The binder covered a mostly helical surface of a PA2169 family four-helix-bundle protein from a Chloroflexaceae bacterium, where aliphatic and aromatic side chains lay among charged and polar ones. All structures and outcomes described here were computed predictions, untested by experiment.

Target sequence: MTTLQDTTVDTLHHLLMLNRDSAEAYHQAANGTQHPRIKALLLQCAEQYETFCADLETAIVRCGGTPEPGGRPLAALQRGWRNLTQVLGGQNDHAIVQACKYSEQQAVYAYQDALDQDPPLPAEIRLLLTRHYMHVQDALEKITAMEVATGH

Starting 77-residue minibinder: SDTEGFVLFLLFPLIRAGEADDSERASELIEEAVKSEDVKEGLLKALRKLMDFFEKEGDERPYRIVSRIYDELERAS

Modelled complex:
């Protein structure tokens, strides 16, 4: 906790948790839309975050940490979530795209915070996170274009 | 509505933070949520619906997680 290695592992765990939540949120959103283009974009984002999770787990192990195994929420929470989405009604494709834009903006901020932290992350970890950051920015551009298209 | 989509994407990570007992992450999400009164109110409404569901199901632990988050969010400015 007081070493660069401990600080690095803490940062990677934080990003891992965020990315797991994003992957799940994108899968849930994709299951709820009937629009093929929107569904494809959401699944692509989910797969991207799953890849990021795998990268982060590997990085944590290389830094001497143990990845948290909690990649699956409590079954009761999943049932509650599914019930809530059914009660809130059908999908609004524009609202889903706006939510995705917000989610990607938060990911940009999270990666920026990690890349700007003091003390700085080790160079190889910064390289990995920079690659993730670039992909998140690319996804944000695609989502922003989709938001414009659905806003008509 | 646009607020509903935003609430859904913020609600899930907030509940996960509560499940993990990650108060720092929960605080970050709550700070973001209260920037908009509509978002704050939407989240409170969704959390109440989840509390009702878990109470009916007898799911005590998820109820406590969501109830704590509700109380923290309600108090946040």
């Amino acid at each position: 906790m007081t070493t660069l290695q401990d600080t690095t592992v803490d940062t990677l765990h934080h990003l891992l948790m965020l990315n797991r939540d994003s992957a799940e949120a994108y899968h849930q959103a994709a299951n709820g839309t009937q629009h093929p283009r929107i569904k494809a974009l959401l699944l692509q984002c989910a797969e991207q975050y799953e890849t990021f999770c795998a990268d982060l787990e590997t990085a944590i192990v290389r830094c001497g940490g143990t990845p948290e195994p909690g990649g699956r929420p409590l079954a009761a929470l999943q049932r509650g979530w599914r019930n809530l989405t059914q009660v809130l009604g059908g999908q609004n494709d524009h609202a889903i795209v706006q939510a995705c834009k917000y989610s990607e903006q938060q990911a940009v901020y999270a990666y920026q915070d990690a890349l700007d932290q003091d003390p700085p992350l080790p160079a190889e970890i910064r390289l990995l996170l920079t690659r993730h950051y670039m992909h998140v920015q690319d996804a944000l551009e695609k989502i922003t274009a989709m938001e414009v298209a659905t806003g008509h | 509505s646009d607020t509903e989509g935003f609430v859904l994407f913020l609600l899930f990570p907030l509940i996960r933070a509560g499940e993990a007992d990650d108060s720092e992450r929960a605080s970050e999400l709550i700070e973001e949520a209260v920037k908009s009164e509509d978002v704050k109110e939407g989240l409170l409404k969704a959390l109440r619906k989840l509390m009702d569901f878990f109470e009916k199901e007898g799911d005590e632990r998820p109820y406590r997680i969501v109830s704590r988050i509700y109380d923290e969010l309600e108090r946040a400015s």

The binder's first helix ran past the target's Y102, W81 and D21, while its third and fourth helices covered the target stretch from L74 to L88. Each variant was made from the best design up to that point, called the parent, and compared with it.

The first variant combined L11S and A46L. In the binder, L11 of helix 1 had rested against target W81, and A46 of helix 3 against target L84. In terms of predicted binding, the pair was superior to the starting design, and this variant became the parent. S11 only grazed W81, while L46 kept the contact with L84. A larger hydrophobic side chain may have covered that leucine better, although neither change was tested alone.

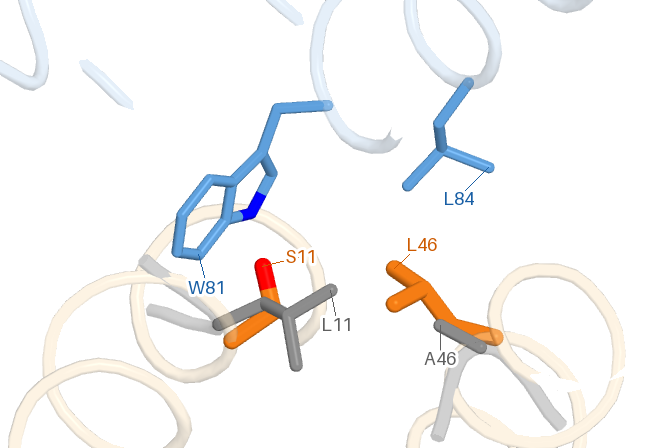
L11S and A46L beside target W81 and L84, with old side chains in gray, new ones in orange and target residues in blue. Here and below, any dashes link polar atoms that lie close in one sampled model; the text counts only contacts that most of the models share.

F6K replaced a helix 1 phenylalanine that lay against target Y102. The change made the binder bind worse in the prediction and was dropped. Lysine still reached Y102, but its flexible, charged side chain was probably a poorer partner for the tyrosine than an aromatic ring.

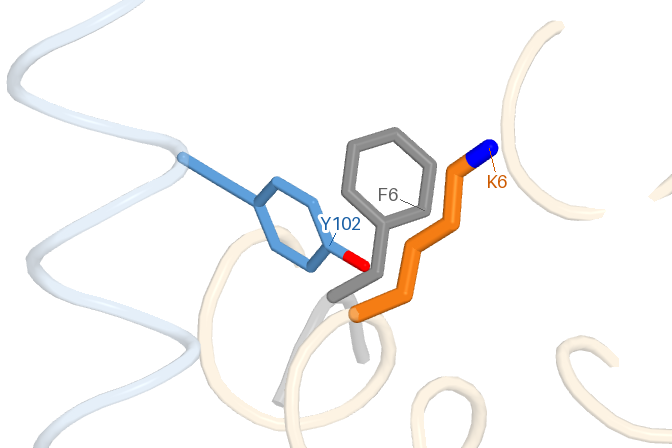
F6K beside target Y102.

S1L altered the binder's N-terminal residue, which had brushed target Q98. After this change, the binder was predicted to hold the target more loosely than the parent did. Leucine found no lasting partner, so it may simply have added exposed hydrophobic surface.

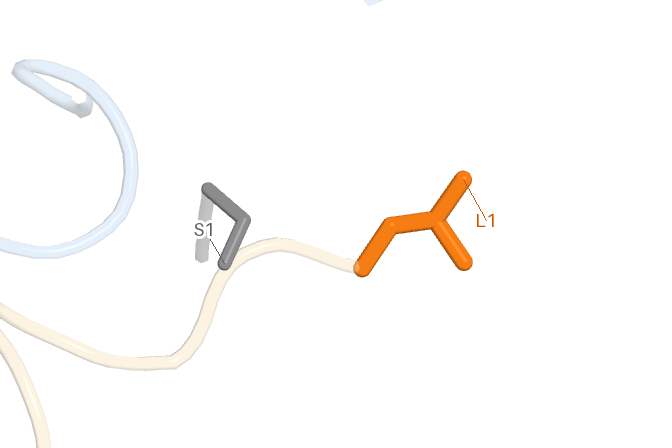
S1L, with the old binder laid onto the new pose and no target residue close enough to draw.

F9I changed a helix 1 residue seated among target A99, Y102, S103 and Q106. It seemed to hurt predicted binding, and F9 stayed. Isoleucine retained only A99, and binder L8 lost touch with target I96. The shorter, branched side chain apparently could not span the site that the ring had filled.

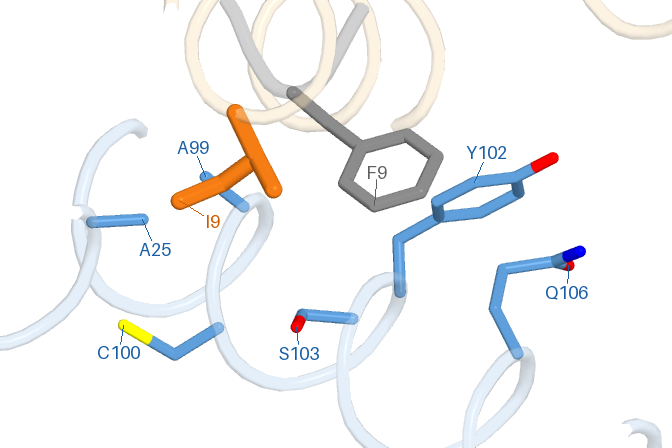
F9I among target A25, A99, C100, Y102, S103 and Q106.

P13L and A20L came together in helix 1, where P13 had lightly touched target D21 and A20 had no regular partner. According to the model, they decreased binding, and the parent was retained. L13 merely skimmed D21, and L20 skimmed target G71. Neither leucine gained much burial, but the loss could not be assigned to either one.

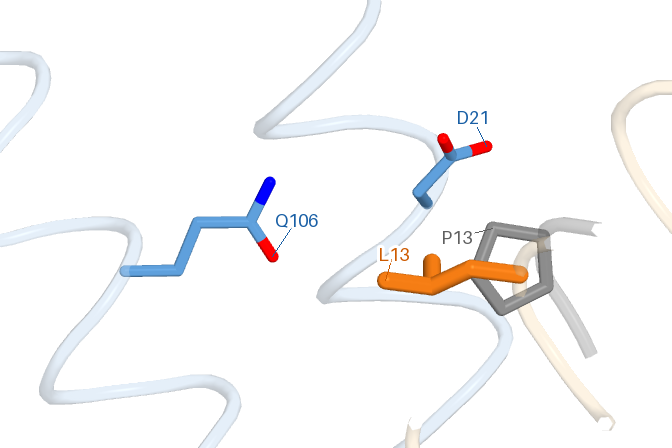
P13L near target D21 and Q106.

The next variant carried E4V and D59Y. Binder E4 had grazed target N92 and A95, while the loop residue D59 lay against target A76 and formed a salt bridge with target R79. The pair was predicted to be far inferior to the parent and was discarded. The binder could no longer be placed reliably. Removing the salt bridge was a plausible cause, though E4V may also have contributed.

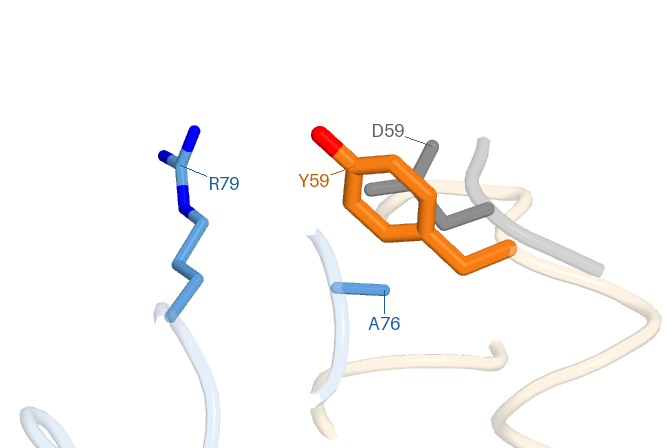
D59Y near target A76 and R79.

L8N and I15V altered two hydrophobic residues of helix 1. L8 had contacted target I96 and A99, and I15 had contacted target L77 and W81. Modelled binding became much worse, and neither change was kept. The pose was too uncertain to interpret, but a polar amide and a shorter side chain would both be expected to cover these nonpolar surfaces less well.

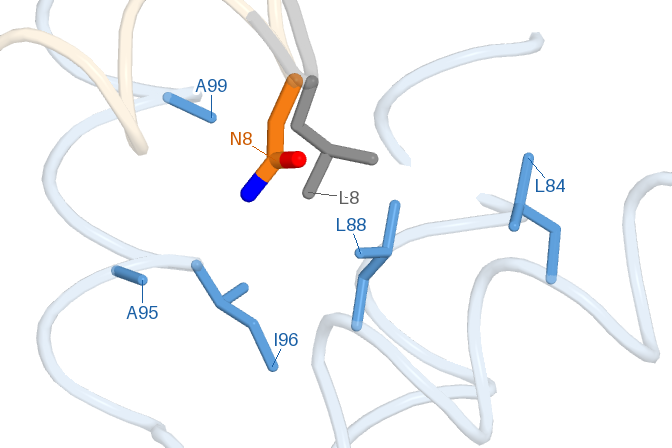
L8N amid target L84, L88, A95, I96 and A99.

S1Y returned to the terminal serine and its faint contact with target Q98. With tyrosine there, the binder's predicted hold was looser than the parent's, so serine remained. Like leucine, tyrosine made no persistent contact. Bulk seemed to offer nothing here, although the contacts did not explain the penalty.

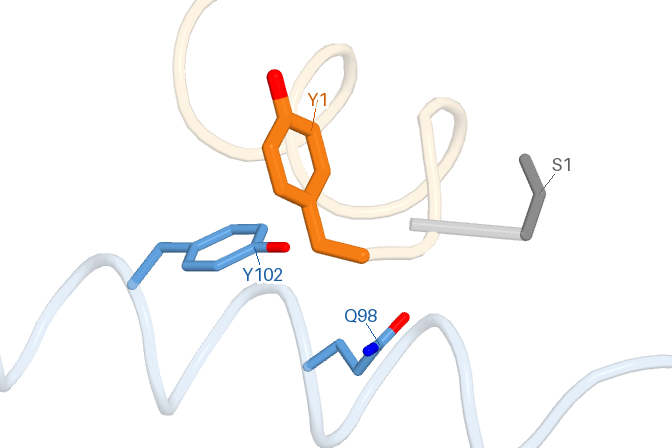
S1Y near target Q98 and Y102, with the old binder laid onto the new pose.

G5K added a side chain where helix 1 passed close to target A95, Q98, A99 and Y102, touching each lightly. The change appeared to hurt computed binding severely and was rejected. No dependable pose emerged. Glycine probably allowed the helices to approach so closely that there was no room for lysine.

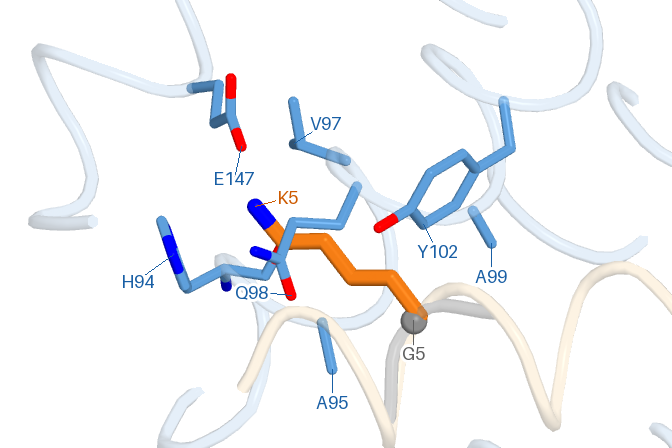
G5K laid onto the earlier design's pose, near target A95, Q98, A99 and Y102.

G5A, F6D and P62S were then combined. Besides the glycine and the phenylalanine facing target Y102, they altered a helix 4 proline that rested on target A76 and L77. The model indicated a large decrease in binding, and the parent stood. The binder's placement was again uncertain. Crowding at position 5 and loss of the ring at position 6 would fit the earlier single changes, but the three effects could not be separated.

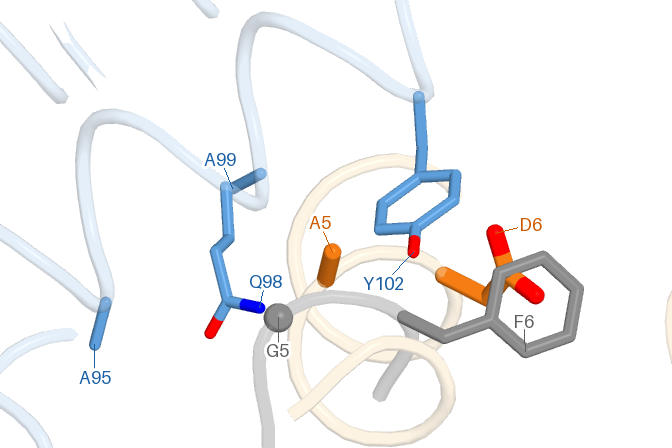
G5A and F6D opposite target A95, Q98, A99 and Y102.

Another variant joined E19A, A20L and R61E. Binder E19 had contacted target P73 and L77 and hydrogen-bonded to the backbone of target L74. A20 had no stable contact, and R61 in helix 4 lay against that same L74. For predicted binding, this variant was superior to the parent and replaced it. A19 only brushed L74 and L77, L20 had no steady partner, and E61 met P73. The pose also shifted: binder D2 gained a hydrogen bond to target N92, and binder E4 reached target L88. The gain may have come from this reseating, with no single change clearly responsible. A20L had also appeared in a rejected pair, which showed how little a combination revealed about its members.

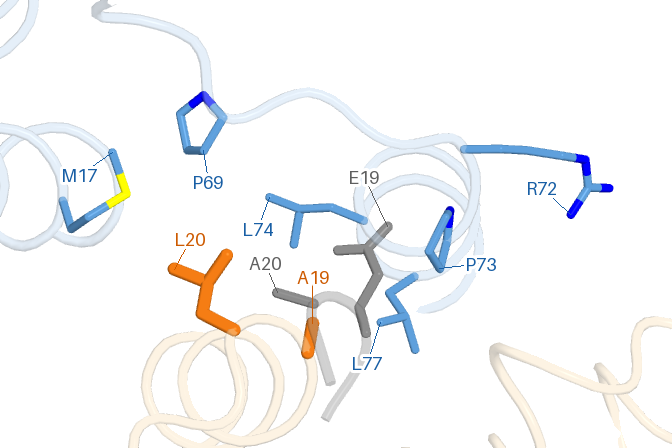
E19A and A20L near target M17, R72, P73, L74 and L77.

F53Y added a hydroxyl to a helix 3 ring lying over target G80. It made the binder bind better in the model and was carried forward. Y53 stayed over G80, where the absence of a side chain left room for a flat ring. The hydroxyl may have suited the polar surroundings, but no new hydrogen bond appeared to explain the gain.

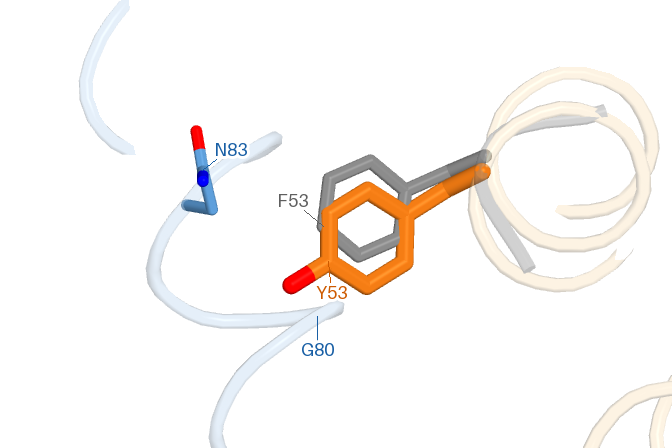
F53Y beside target G80 and N83.

P13L, I15V and P62A were tried on this new parent, in which binder P13 contacted target D21, and both I15 and P62 contacted target L77. Afterward, the predicted grip was far looser, and all three were dropped. V15 still met L77, but L13 and A62 had no lasting contacts. The pose moved, and binder L8 lost target Q28, A29 and T85. Reduced coverage of L77 and replacement of the helix 1 proline could each have unsettled the fit.

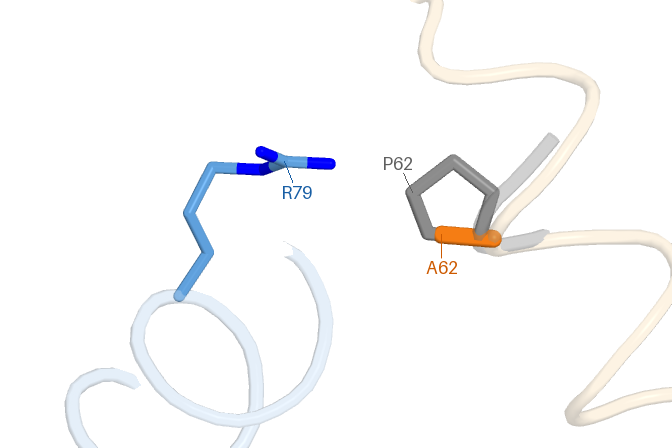
P62A near target R79, with the old binder laid onto the new pose.

D2E and D21E each lengthened an acidic side chain in a binder loop. D2 had hydrogen-bonded to target N92, whereas the binder's own D21 made no regular contact. The pair seemed to hurt predicted binding greatly and was not kept. E2 lost the bond and only grazed target Q98, while E21 remained unengaged. As the pose shifted, binder L8 lost target Q28 and A29, and binder F9 lost target A25. The bond may have required aspartate's shorter reach, although D21E could not be excluded as a cause.

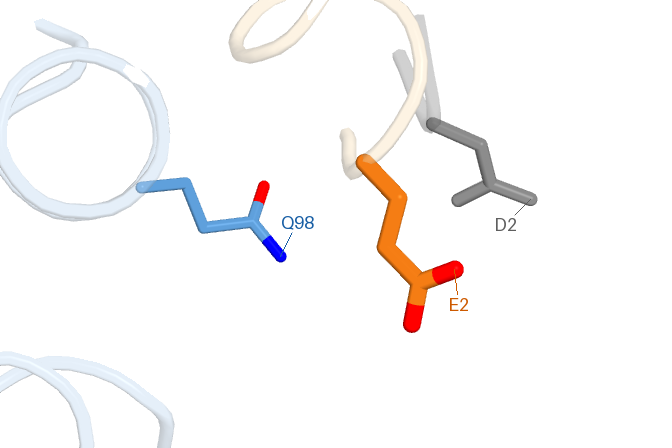
D2E near target Q98, with the old binder laid onto the new pose.

I15V was next made alone, trimming the isoleucine that lay against target L77. According to the model, it decreased binding, so I15 was retained. Valine still touched L77, but binder F12 lost that residue and binder L46 lost target T85. Binder R16 also came near the like charge of target R20. One missing carbon apparently loosened the surrounding fit, and may have contributed to both earlier losses involving I15V.

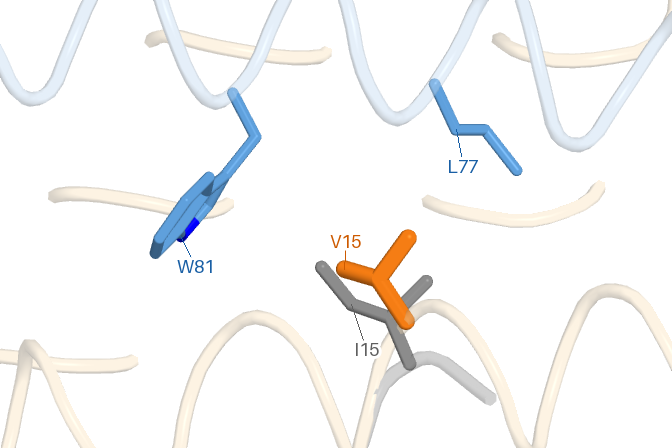
I15V beside target L77 and W81.

L8F enlarged a helix 1 residue nestled among target Q28, A29, W81 and T85. In predicted binding, it was far inferior to the parent and was discarded. The ring kept those neighbors and added target A25, yet binder F9, F12 and L46 lost target Y26, L77 and T85, respectively. It probably overfilled the site and displaced its neighbors, so a contact gained locally did not mean a better interface.

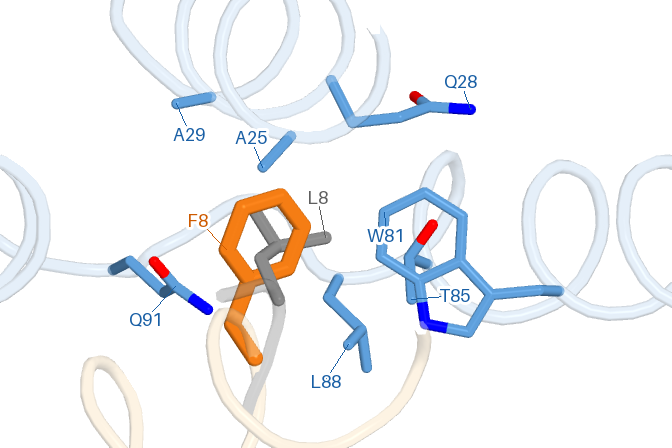
L8F among target A25, Q28, A29, W81 and T85.

The best design overall was therefore the variant that introduced F53Y, which also carried L11S, A46L, E19A, A20L and R61E. It was predicted to bind far better than the starting design, with a confidently modelled interface. In that structure, binder S11 hydrogen-bonded to target W81, binder L20 lay against target M17, and binder D59 paired with target R72.

Final sequence: SDTEGFVLFLSFPLIRAGALDDSERASELIEEAVKSEDVKEGLLKLLRKLMDYFEKEGDEEPYRIVSRIYDELERAS

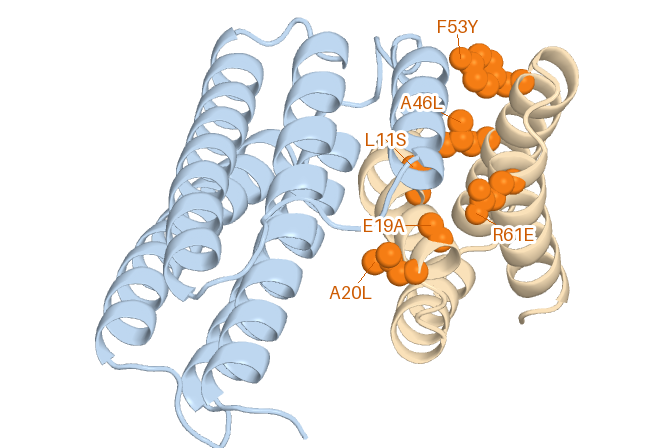
The final complex, with the target in pale blue, the binder in pale orange and side chains that differ from the start as orange spheres.

For this target, the predictions favored a closely fitted, largely hydrophobic first helix. They favored glycine at binder position 5, an aromatic ring at 6 against target Y102, and phenylalanine at 9 beside target A99 and S103. Leucine suited position 8 near target W81, and isoleucine suited position 15 against target L77. On helix 3, tyrosine was preferred at 53 over target G80, while leucine at 46 against target L84 was supported only together with S11. Likewise, A19, L20 and E61 were supported only as a group.

The favored design also kept P13, P62 and polar links from binder D2 to target N92, binder R16 to target D21, and binder D59 to target R72, though none was tested in isolation. The predictions argued against bulky residues at position 1, lysine at 5 or 6, a ring at 8, and smaller branched side chains at 9 or 15.